Our target was a YCII-related domain-containing protein from Nitrososphaerota, possibly a single domain of a larger protein. The site of interest was a largely helical patch of its surface, and the binder was a nanobody of 125 residues.

The target sequence: MPEYLVLSILVVDREKSAPYREAHLAYLTQLKKEGRLQMAGRFSDGTGGMYILTVNSLEEAEQMAKNDPYHANHLRRFTITGWERRL

The starting nanobody: QVQLVESGGGSVQAGGSLRLSCAASGTTLSDNVVGWFRQAPGKEREGVAALWNKARFKYYADSVKGRFTVSLDNAKNTVYLQMNSLKPEDTALYYCAAVTKIPPNFLDPDFYDYWGQGTQVTVSA

Every structure and binding effect here was computed, and none was tested at the bench. Numbering runs sequentially along each chain, without an antibody scheme.

At the start, the nanobody's CDR2 loop lay against target residues A26, Y27, Q30, N67, P69 and A72, while CDR3 reached P19, Y20, E22, A23 and P69. A script made each variant from the best design so far, which I'll call the template. All mutations were in the nanobody.

We began with P to T at position 104, in CDR3. The proline rested on target P19 and Y20 and shared a backbone-to-backbone hydrogen bond with A23. The predicted verdict was strongly destabilizing for binding. No reliable bound arrangement emerged. Proline restricts the backbone, so threonine may have loosened a loop that needed to hold its shape.

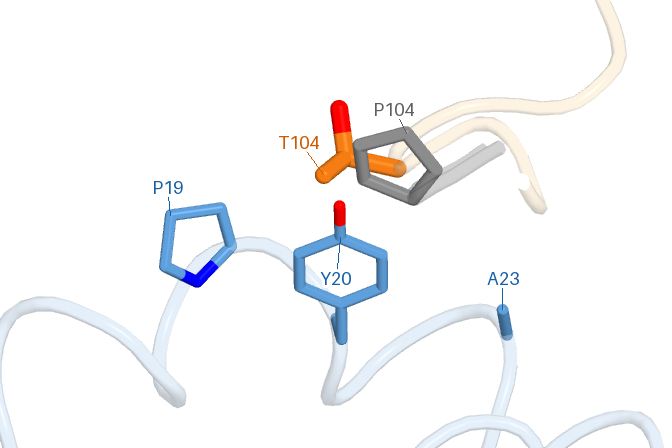
P to T at position 104 beside target P19, Y20 and A23, with the old side chain gray, the new one orange and target residues blue. Here and below, any dashes link polar atoms that lie close in one sampled model; only those that persist from model to model count as bonds in the text.

Next came N to R at position 105, where the asparagine hydrogen-bonded to target E22. This variant was predicted to be a stronger binder, and it became the template. The arginine lay against E22, while nanobody K54 lost its backbone hydrogen bond to target N67. A long, positive side chain plausibly suited the negative glutamate, although no salt bridge was seen.

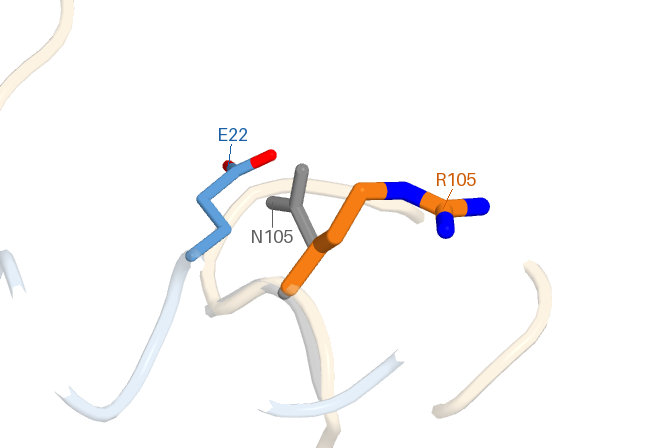
N to R at position 105, with target E22.

We then paired P to Y at position 104 with R to N at position 105, replacing the residues that met target P19, Y20, A23 and E22. The computed binding call was a large loss. Tyrosine kept the proline's contacts, but asparagine found no lasting partner, and the template's hydrogen bonds from the backbone of nanobody R56 and K58 to target Q30 disappeared. The disturbance apparently reached CDR2, though this variant could not separate the two mutations.

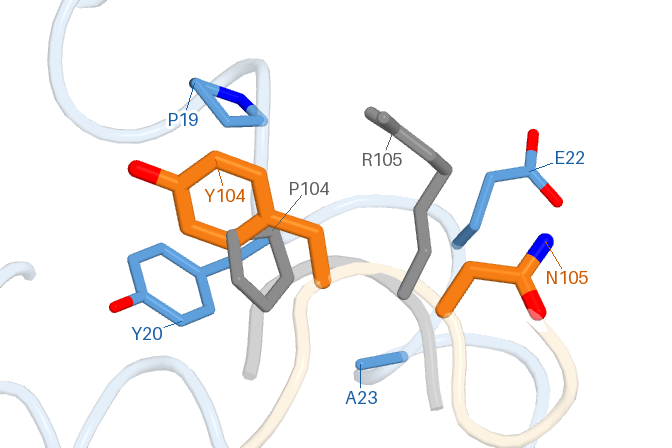
P to Y at position 104 and R to N at position 105, with target P19, Y20, E22 and A23.

Another pair was R to K at position 56, in CDR2, and I to V at position 102, in CDR3. The arginine's backbone bonded to target Q30, and the isoleucine sat on P69 with a backbone hydrogen bond to N73. Interaction was predicted to be favoured, and both mutations joined R105 in the template. The new residues kept the same contacts, which left the gain unexplained. Somewhat smaller side chains may have fitted more easily, but neither mutation could take the credit alone.

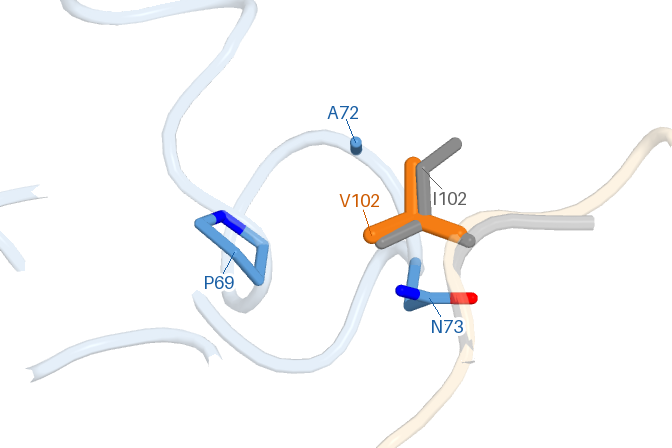
I to V at position 102, with target P69, A72 and N73.

Then we had K to R at position 101 with V to Y at position 102. The lysine only grazed target N73, while the valine met P69 and N73. The modelled effect was strongly destabilizing, and the nanobody could not be placed with confidence. An aromatic ring may have been too bulky beside P69, although the arginine could also have contributed.

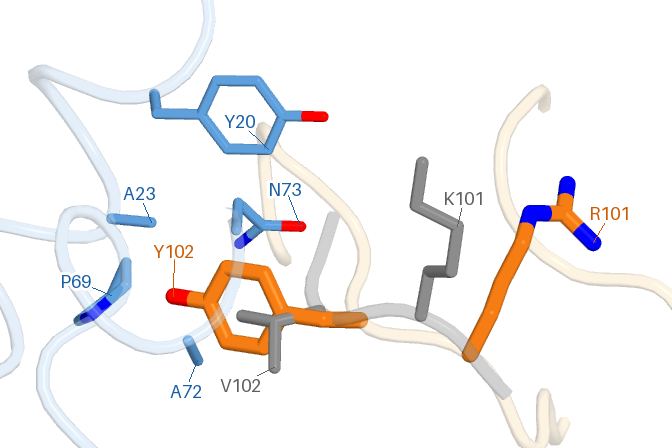
K to R at position 101 and V to Y at position 102, with target Y20, A23, P69, A72 and N73.

The following variant combined Y to F at position 59, which leaned on target A26, with P to V at position 104, over P19, Y20 and A23. It was predicted to be a much weaker binder. With no dependable complex to inspect, I would suspect the loss of proline, given the threonine result, but tyrosine's missing hydroxyl might have mattered too.

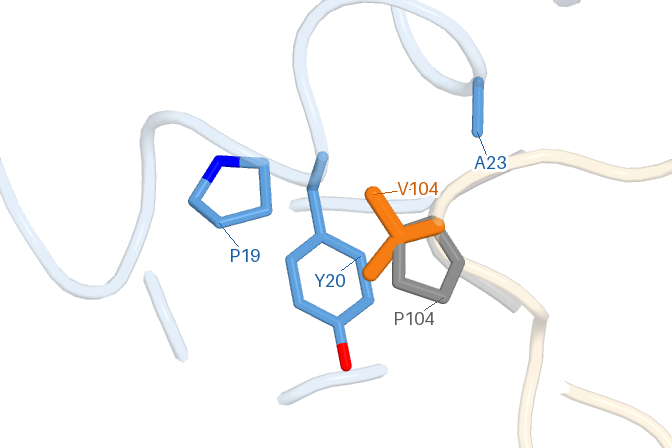
P to V at position 104, overlaid on the template's pose, with target P19, Y20 and A23.

We also tried Y to H at position 59 with P to T at position 103. The tyrosine contacted target A26, and this proline just brushed Y20 and A23. The predicted call was a heavy loss, with no convincing docked structure. Histidine offered a smaller, more polar ring and threonine a freer backbone, so either might have been responsible.

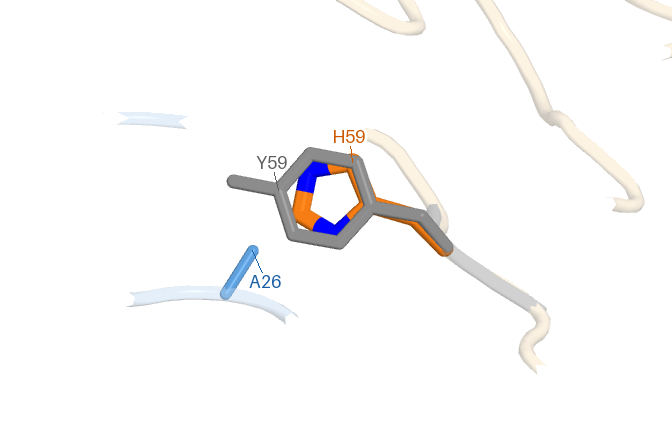
Y to H at position 59, overlaid on the template's pose, with target A26.

Now consider F to I at position 106, where the CDR3 phenylalanine covered target A23. Interaction was computed to be strongly disfavoured, and the binding geometry became uncertain. Isoleucine is also hydrophobic, so the broad, flat ring was probably what suited the helix surface around this small alanine.

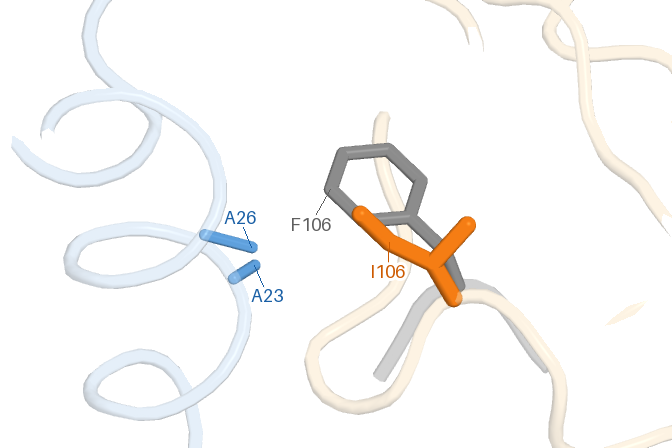
F to I at position 106, with target A23 and A26.

In CDR2, we made F to Y at position 57, whose ring nestled against target A26, Y27 and Q30. The prediction was a severe destabilization of binding. No trustworthy placement was found. Only a hydroxyl had been added, which suggested that this spot lacked either room or a hydrogen-bonding partner for it.

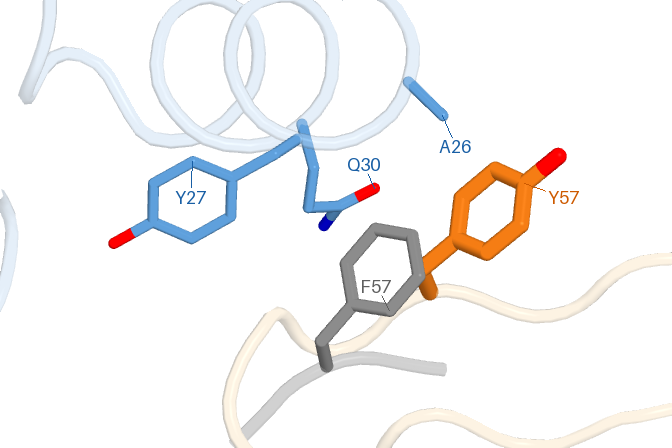
F to Y at position 57, with target A26, Y27 and Q30.

Next was T to K at position 100, a CDR3 residue with no persistent target contact. This variant was expected to bind about as well as the template, which we kept. The lysine made no regular contact either, so its charge presumably had little to act on.

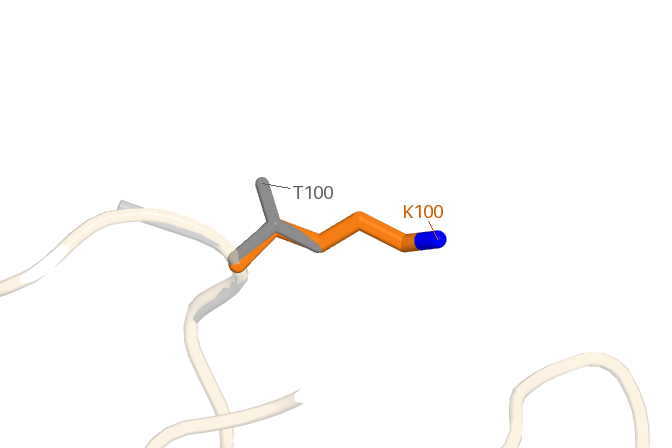
T to K at position 100, with no target residue near enough to draw.

We returned to P to Y at position 104, this time alone, at the contact with target P19, Y20 and A23. The modelled call was a large loss. Here no credible complex formed, even with R105 retained. Threonine and tyrosine had now each fared badly alone, and valine in a pair, consistent with a need for proline's compact, constrained ring.

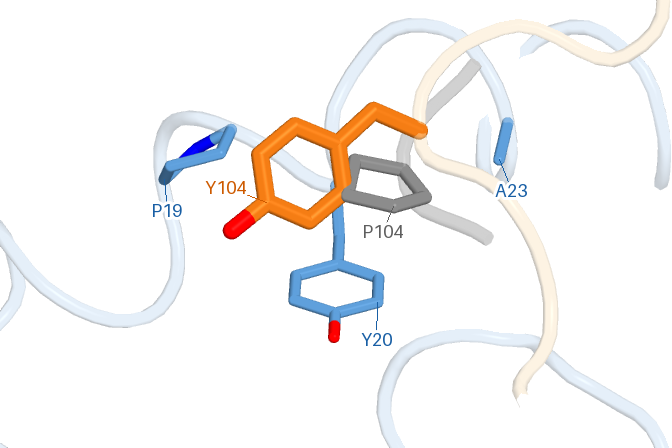
P to Y at position 104, with target P19, Y20 and A23.

Then came A to P at position 55, where the CDR2 alanine touched target N67. Interaction was predicted to be heavily disfavoured. The proline still touched N67 and reached Y27 as well, so the contacts did not explain the result. Its ring may have strained the loop, a reminder that touching more of the target need not help.

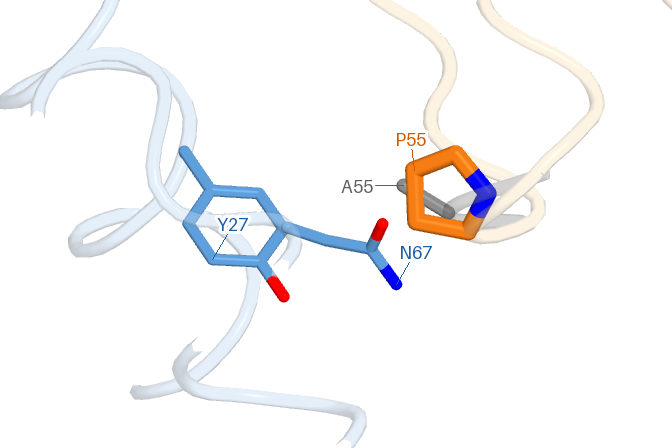
A to P at position 55, with target Y27 and N67.

Nearby, we tested W to Q at position 52, whose ring spanned target N67, P69 and A72. The computed verdict was destabilizing. Glutamine hydrogen-bonded to N67, including its backbone, but gave up the tryptophan's packing. Nanobody A55 gained contact with target Y27, and the backbone of A55 and K56 bonded to target R36. Those additions apparently could not make up for a broad hydrophobic face.

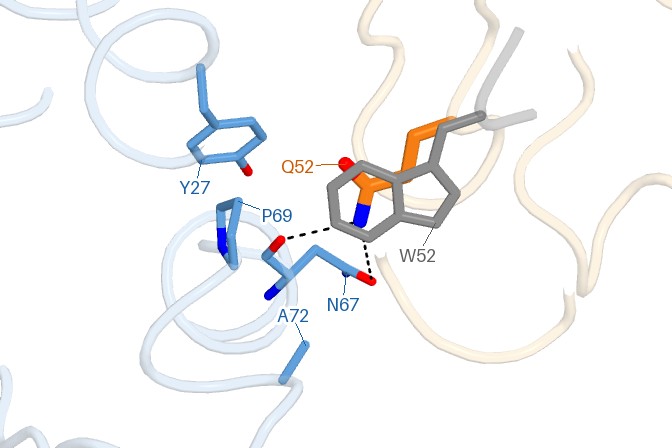
W to Q at position 52, with target Y27, N67, P69 and A72.

We combined V to I at position 102, against target P69 and N73, with R to K at position 105, against E22. This was predicted to be a weaker binder. The contacts were unchanged and offered no explanation. Valine may have fitted better, or arginine's broader charged group may have suited E22, but the pair left that open.

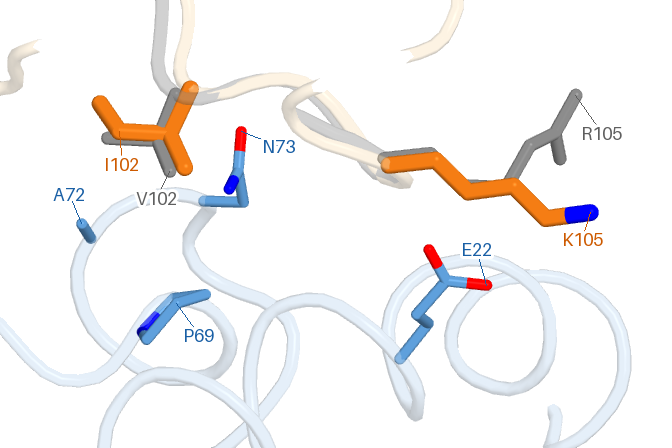
V to I at position 102 and R to K at position 105, with target E22, P69, A72 and N73.

With V to T at position 102, we changed only the residue that sat on target P69 and bonded to N73. The predicted call was a steep loss, and no well-defined complex remained. Threonine is nearly valine's shape, with a hydroxyl replacing a methyl, so the contact with P69 probably needed to be nonpolar.

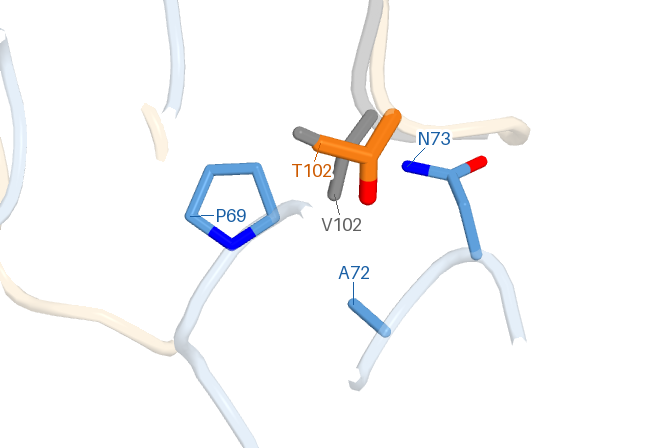
V to T at position 102, overlaid on the template's pose, with target P69, A72 and N73.

We also made P to A at position 103, which had only glancing contact with target Y20 and A23. Interaction was modelled as strongly disfavoured, with no secure placement on the target. Since this proline touched so little, its likely job was to shape CDR3, which would also fit the earlier pair containing threonine here.

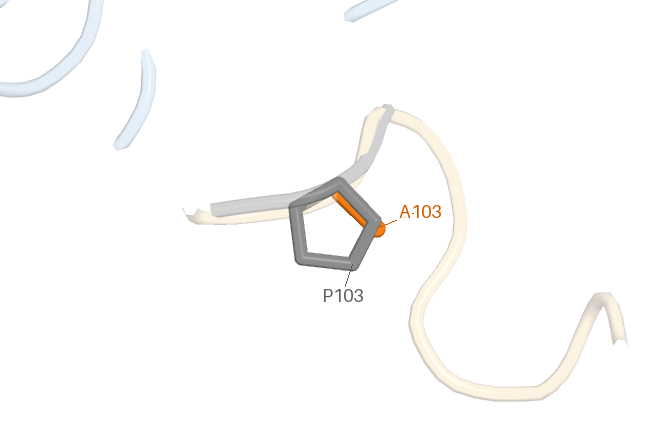
P to A at position 103, with no target residue near enough to draw.

The best design overall therefore carried N to R at position 105, R to K at position 56 and I to V at position 102. It was predicted to bind far better than the starting nanobody, although confidence in its modelled interface was only moderate.

Its sequence was: QVQLVESGGGSVQAGGSLRLSCAASGTTLSDNVVGWFRQAPGKEREGVAALWNKAKFKYYADSVKGRFTVSLDNAKNTVYLQMNSLKPEDTALYYCAAVTKVPPRFLDPDFYDYWGQGTQVTVSA

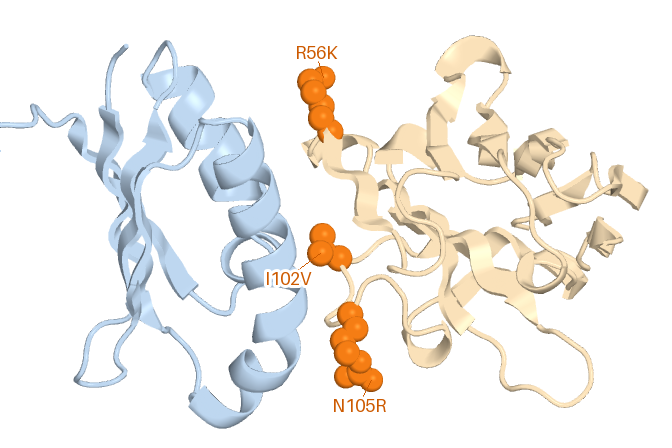
The final complex, with the target pale blue, the nanobody pale orange and side chains differing from the start as orange spheres.

So what did this target want? In CDR2, the predictions favoured tryptophan at 52 over target N67, P69 and A72, alanine at 55 beside N67, and phenylalanine at 57 against A26, Y27 and Q30. The best design also bonded to target Q30 through the backbone of K56 and K58, and kept Y59 on target A26, though that tyrosine was never changed alone.

In CDR3, they favoured a small, nonpolar residue at 102 on target P69, prolines at 103 and 104 by the helix bearing Y20 and A23, arginine at 105 beside E22, and phenylalanine at 106 over A23. They argued against adding a hydroxyl at 57 or 102, giving up the aromatic ring at 52 or 106, placing proline at 55, and removing either of those CDR3 prolines.